Substitutions in a minibinder against a DUF2018 family protein

The binder covers a long, helical surface on a DUF2018 family protein from Campylobacterales. Much of this surface is hydrophobic, with charged and polar side chains scattered along it. The binder has 82 residues and presents two helices to the target.

Target sequence: MIFEAILSNIYSINNTFNSNVSDEFGTDILANEMADMIRIGIELCETEANINNKIREVDFRLQEIQSMRPLC

Starting binder: MSPESKMEALMAEMARVISSLIETWEKGATSPAGKEFLAMIQSLAESFKAASAEMQKPPDLLRELKRELRALGGEDDDDEDA

The predicted pose of the binder on its target:
Amino acid sequence: MIFEAILSNIYSINNTFNSNVSDEFGTDILANEMADMIRIGIELCETEANINNKIREVDFRLQEIQSMRPLC
Amino acid sequence: MSPESKMEALMAEMARVISSLIETWEKGATSPAGKEFLAMIQSLAESFKAASAEMQKPPDLLRELKRELRALGGEDDDDEDA
């Protein structure tokens, strides 16, 4: 999945923020933007999985149609 | 909402959030830790652009591959005698 690497990077950035940068400047604003990034990243991965499932469903239906034309 | 339309909307929203983070931290990134954080966000932006481009590339190629696979399957299932 393409967006899993993006989500992993987002979690790494969030960890770096919490460890190194959360002292004073814009902490609440950044926490809100980091939460948005994490939420959108999760939704990207879910939506990619849905697209992949639709493609797999089409492939399954094609194979099913082919099995209805068996050698008998 | 179709997953494809939802994907387009999510990619646009993520690009806006990443750009907002960069803009916010350019103003406040005076410490070494703040500059390192900004660099990580900029690297994410580049990775996200590449991922978005990869996500958009397959529609025509994927459909072409599926059409070729159907053609091959139809030729294999050409059961004129069966």
């Amino acid at each position: 999945m393409i967006f899993e690497a993006i989500l992993s990077n987002i979690y790494s950035i969030n960890n770096t923020f919490n460890s190194n940068v959360s002292d004073e400047f814009g902490t609440d604003i950044l926490a809100n933007e980091m939460a948005d990034m994490i939420r959108i990243g999760i939704e990207l991965c879910e939506t990619e999985a849905n697209i992949n499932n639709k493609i797999r469903e089409v492939d399954f239906r094609l194979q099913e149609i082919q099995s209805m034309r068996p050698l008998c | 909402m179709s997953p494809e339309s939802k994907m387009e909307a999510l990619m646009a929203e993520m690009a806006r959030v990443i750009s907002s983070l960069i803009e916010t931290w350019e103003k406040g990134a005076t410490s070494p830790a703040g500059k390192e954080f900004l660099a990580m966000i900029q690297s994410l932006a580049e990775s996200f652009k590449a991922a978005s481009a990869e996500m958009q590339k397959p529609p025509d190629l994927l459909r072409e591959l599926k059409r070729e696979l159907r053609a091959l399957g139809g030729e294999d299932d050409d059961d004129e005698d069966a």

All structures and effects on binding described here come from computation, not experiment. Each trial makes substitutions in the baseline, the best binder so far, beginning with the starting design.

1. M14G/L21F/F37L/M55Q changes both helices. Binder Met14 and Leu21 share target Met37, while binder Phe37 meets target Phe17 and binder Met55 meets target Phe3, Glu48 and Ile51. The predicted interaction keeps its strength, and the baseline stays. The new Phe21 adds target Phe17, Leu30 and Met34, perhaps offsetting the packing that Gly14 and Gln55 give up.

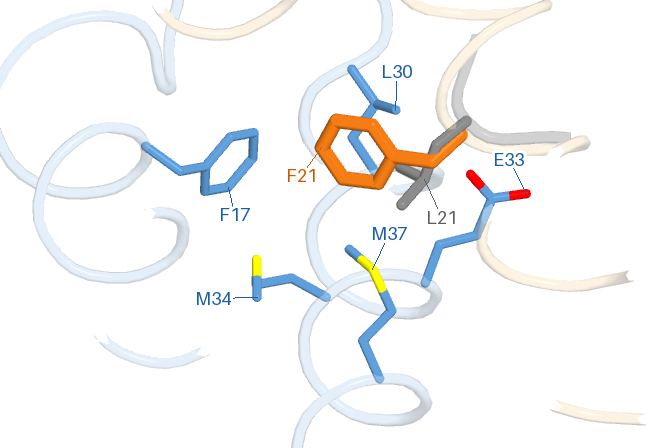
L21F beside target Phe17, Leu30 and Met34, with the old side chain gray, the new one orange and target residues blue. The close-ups each come from a single predicted structure, whose polar contacts are dashed; some don't hold up in repeat predictions, and the text doesn't count them.

2. P59V replaces a proline in the second helix that has no stable contact with the target. With valine there, the modelled hold tightens greatly, and this becomes the baseline. Val59 only grazes target Ile51, but binder Leu62 now rests against target Ile51 and Lys54, although binder Glu4 loses its salt bridge to that lysine. Proline disrupts helical hydrogen bonding, so removing it probably lets the helix settle against the target.

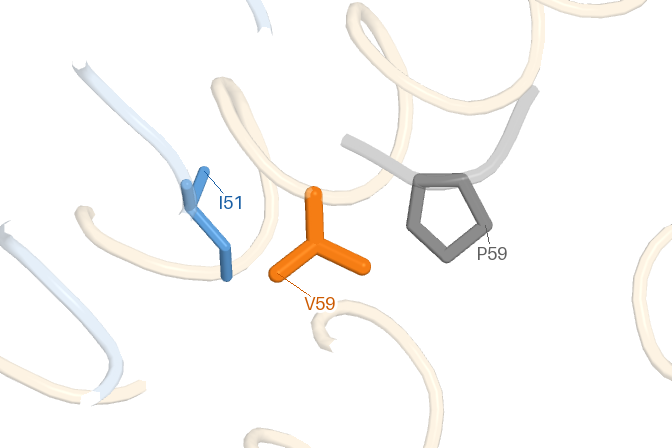
P59V near target Ile51, with the old binder superimposed on the new pose.

3. In K6A/S20E/S47F/M55L, the outgoing lysine lies against target Thr47, Ser20 hydrogen-bonds to target Glu33, Ser47 brushes target Ile6, and the methionine spans target Ile2, Phe3, Glu48 and Ile51. The set is predicted to be detrimental to binding and is dropped. Phe47 gains packing, but Ala6 and Leu55 lose some, and Glu20 puts a negative charge beside target Glu33. Repulsion is a plausible cause, though it is not tested alone.

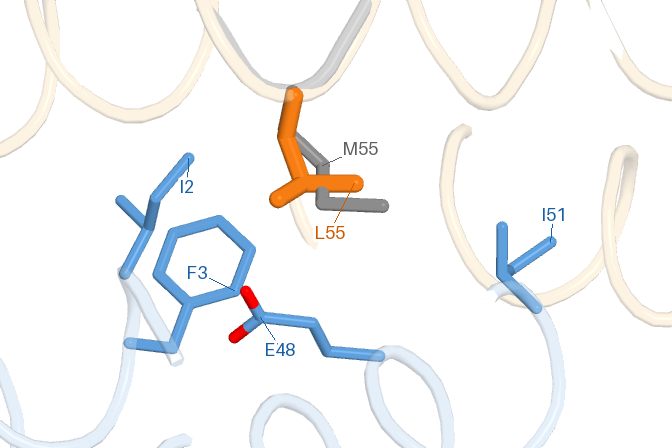
M55L among target Ile2, Phe3, Glu48 and Ile51.

4. P3E/F37A/M55F/L65F alters residues lying, respectively, near target Asn50, Phe17, Phe3 and Val58. It produces computed binding equivalent to the baseline and is not kept. Binder Phe65 extends to target Ile55, Asp59 and Leu62, whereas Ala37 lets go of target Ile13 and Phe17. The gain and loss may cancel.

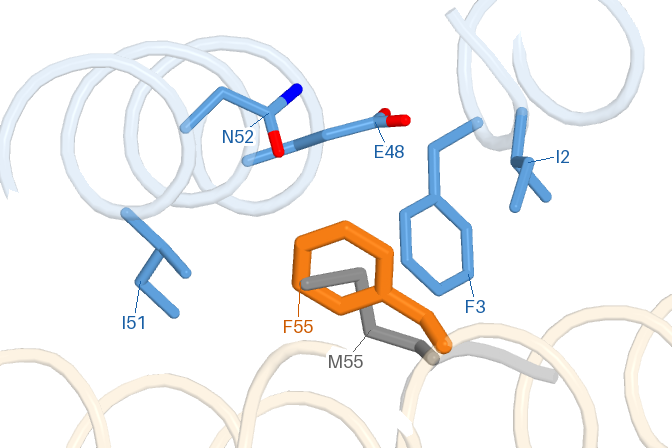
M55F among target Ile2, Phe3, Glu48 and Ile51.

5. S20H/T30K/L44V/E54Q replaces the serine bonded to target Glu33, a leucine on target Ile6, Ile10, Ile13 and Met37, and residues skimming target Glu24 and Ile2. No effect on affinity is expected, so the baseline stands. His20 preserves the hydrogen bond, while the shorter Val44 keeps only target Ile13. New contacts, including a backbone hydrogen bond between Lys30 and target Glu24, may compensate.

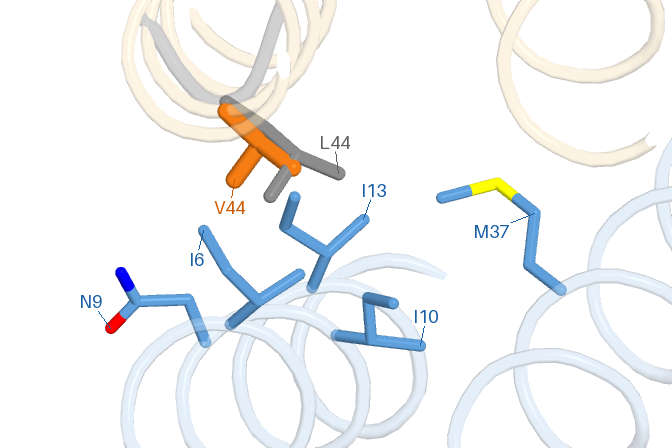
L44V facing target Ile6, Ile10, Ile13 and Met37.

6. Before L21M/W25L/F37L/S47N, binder Leu21 touches target Glu33 and Met37, Trp25 covers target Val21 and Leu30, Phe37 meets target Ile13 and Phe17, and Ser47 grazes target Ile6. With these substitutions, predicted affinity climbs, and all four enter the baseline. Met21 adds target Leu30 and Met34, Leu25 retains target Leu30, Leu37 sits on target Phe17 and Val21, and Asn47 stays peripheral. Binder Thr24 also gains a hydrogen bond to target Glu33. Flexible or smaller side chains may fit this patch better, but the credit belongs to the group.

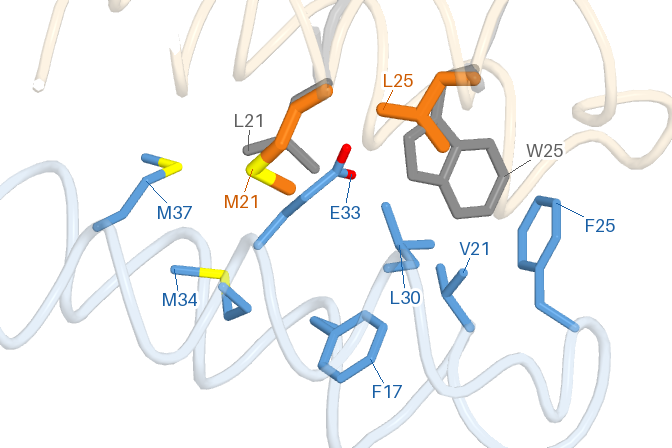
L21M and W25L with target Val21, Leu30, Glu33, Met34 and Met37.

7. S20N/L44M/K66F/E75Y changes residues that touch, respectively, target Glu33, the patch around Ile10, Lys54 and, faintly, Arg61. The modelled interaction is about as strong as the baseline's, and the variant is set aside. Asn20 still hydrogen-bonds, Met44 trades target Ile6 for Met37, and Phe66 moves to target Val58. These look like even exchanges.

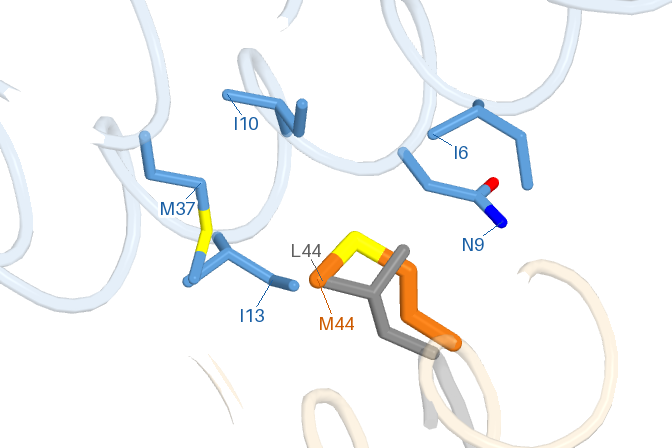
L44M facing target Ile6, Asn9, Ile10, Ile13 and Met37.

8. K6T/T24V/A51I/L65R acts on side chains whose partners include, in order, target Thr47, Glu33, Phe3 and Val58. The binder's grip is expected to hold steady, leaving the baseline in place. Ile51 of the binder adds target Ile2, and Arg65 forms a salt bridge with target Asp59. These gains may balance the hydrogen bond lost with the threonine hydroxyl.

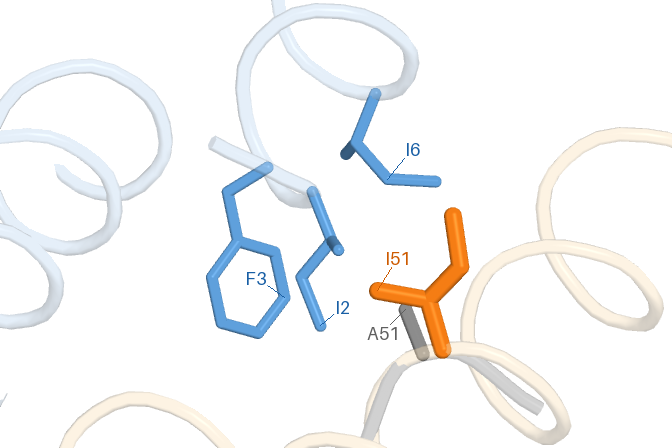
A51I beside target Ile2, Phe3 and Ile6.

9. M21F/G28L/M55Q/D76E replaces methionines lying on target Met34 and Phe3, a glycine close to target Phe25, and a loop aspartate with no regular partner. For binding, the combination is predicted to be neutral, and it is not adopted. Phe21 keeps methionine's partners, suggesting room for a ring. Leu28 leans on target Phe25, while Gln55 loses target Ile51.

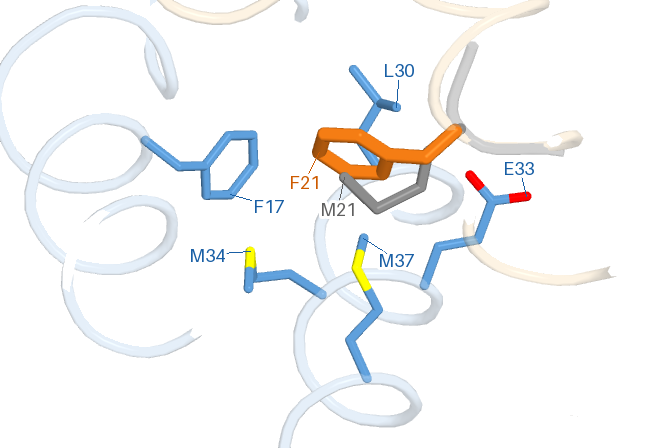
M21F among target Leu30, Glu33, Met34 and Met37.

10. E13W/G28R/L37V/E75Q involves binder Glu13, salt-bridged to target Arg39, and Leu37, on target Phe17 and Val21. The other two positions skim target Phe25 and Arg61. Computed binding matches the baseline, which is retained. Trp13 replaces the salt bridge with packing, and Val37 reaches only target Thr16. Closer contacts from binder Arg28 and Gln75 may make up the difference.

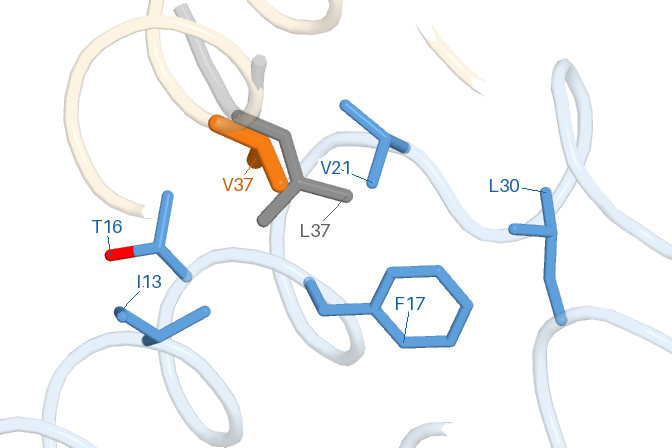
L37V near target Thr16, Phe17 and Val21.

11. L10F enlarges a side chain resting on target Glu43 and Leu44. No change in affinity is expected, so leucine stays. The ring adds target Ile40, but binder Lys6 loses target Thr47, and the extra bulk seems to bring no net benefit.

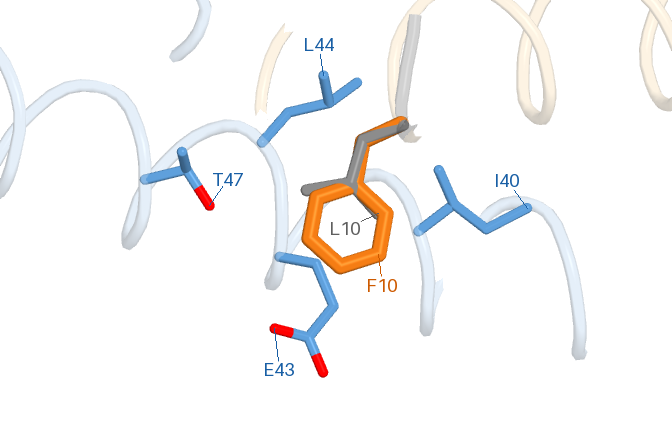
L10F against target Ile40, Glu43, Leu44 and Thr47.

12. L44T/L72R/E75Y/D77W changes the leucine on target Ile6, Asn9, Ile10 and Ile13, plus three residues near the binder's C terminus with little or no contact. Predicted affinity is preserved, as is the baseline. Thr44 loses target Ile6 and Ile10, while Arg72 meets target Ile65 and binder Leu37 and Met40 gain packing, possibly enough to compensate.

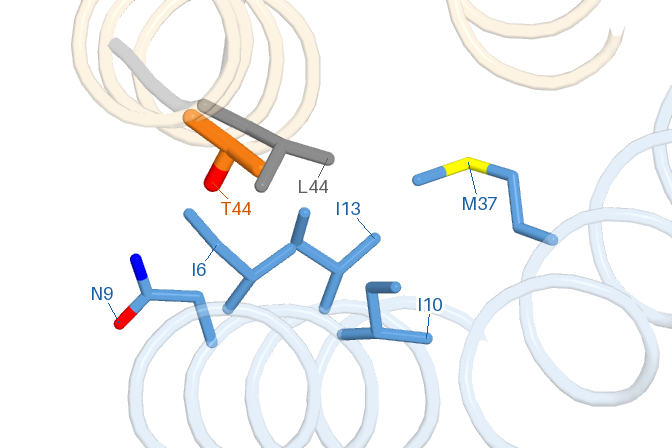
L44T facing target Ile6, Asn9, Ile10 and Ile13.

13. D77N removes a charge from a loop residue with no lasting target contact. The computed interaction stays level, and the substitution is not kept. Asn77 makes a backbone hydrogen bond with target Lys54, which may be worth little where water can compete.

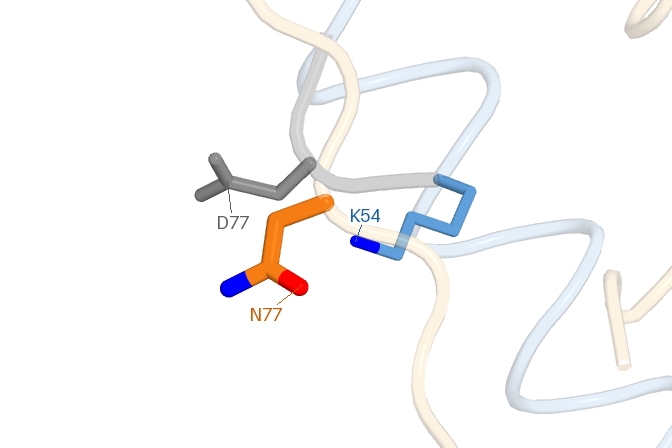
D77N near target Lys54.

14. L25F/A29Y/F48M/E75Q replaces a leucine on target Leu30, an unengaged alanine, a phenylalanine on target Phe3, Ile6 and Leu44, and a glutamate brushing target Arg61. The modelled hold is about the same, so the baseline continues. Met48 keeps the ring's partners, and Tyr29 reaches target Phe25 and Leu30. Losses at target Met34 and Glu33 may offset that addition.

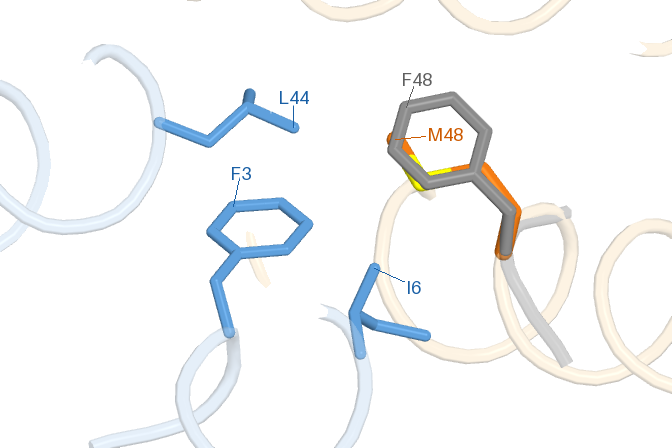
F48M among target Phe3, Ile6 and Leu44.

15. E54R reverses the charge of a residue that just reaches target Ile2. It is predicted to be neutral for binding and is left out. Arg54 lies against that isoleucine, and binder Asp78 pairs with target Lys54, but these contacts are probably too peripheral to matter.

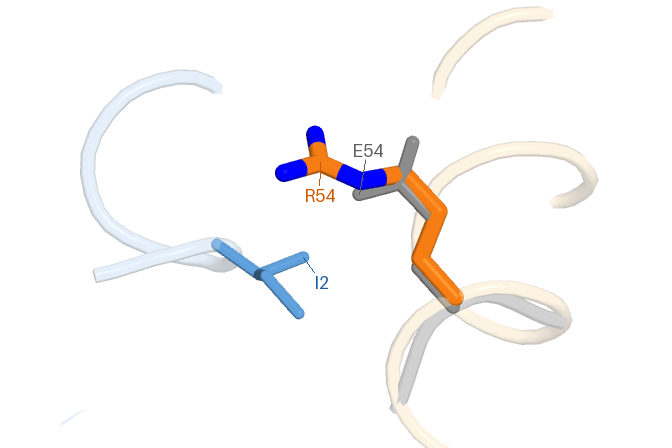
E54R beside target Ile2.

16. E4F puts a ring in place of a glutamate in light contact with target Ile51. It produces looser predicted binding than the baseline and is rejected. Phe4 finds no stable partner, and other binder residues even gain packing, so the contacts do not explain the decline. One possibility is that a negative charge suits the start of this helix.

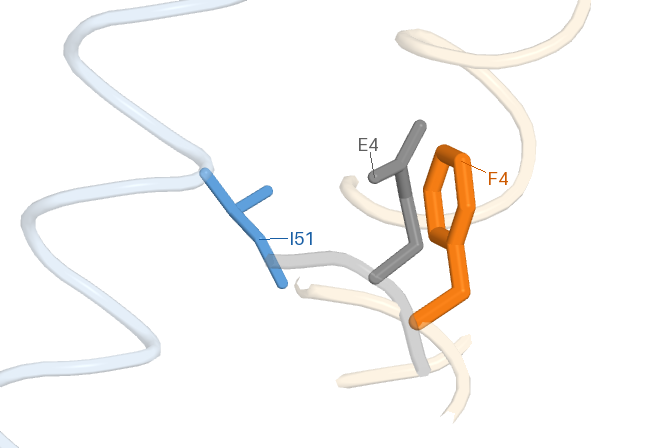
E4F near target Ile51.

The best design is that of trial 6, carrying L21M/W25L/F37L/S47N/P59V. It is predicted to bind far better than the start, and its interface is modelled with confidence.

Final binder: MSPESKMEALMAEMARVISSMIETLEKGATSPAGKELLAMIQSLAENFKAASAEMQKPVDLLRELKRELRALGGEDDDDEDA

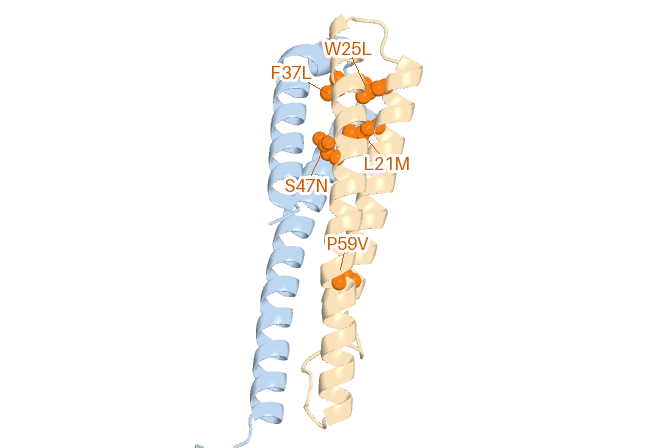
The final complex, with the target pale blue, the binder pale orange and side chains that differ from the start as orange spheres.

Against this target, the predictions favor a long hydrophobic face on two helices. Binder Met7, Met11, Phe48, Ala51 and Met55 surround target Phe3, while binder Leu10 and Met14 cover target Leu44. Binder Met40, Ile41 and Leu44 meet target Ile13, and binder Leu61, Leu62, Leu65 and Leu69 follow the target from Ile51 to Leu62. The clearest preference is for valine over proline at binder position 59. Binder Met21, Leu25, Leu37 and Asn47 are favored as a set.

Opposite target Glu33, the predictions accept a hydrogen-bond donor at binder position 20, whether serine, histidine or asparagine. They argue against phenylalanine at binder position 4 and, less certainly, glutamate at position 20. Extra bulk on already covered patches and added polar contacts at the edges bring no clear predicted gain.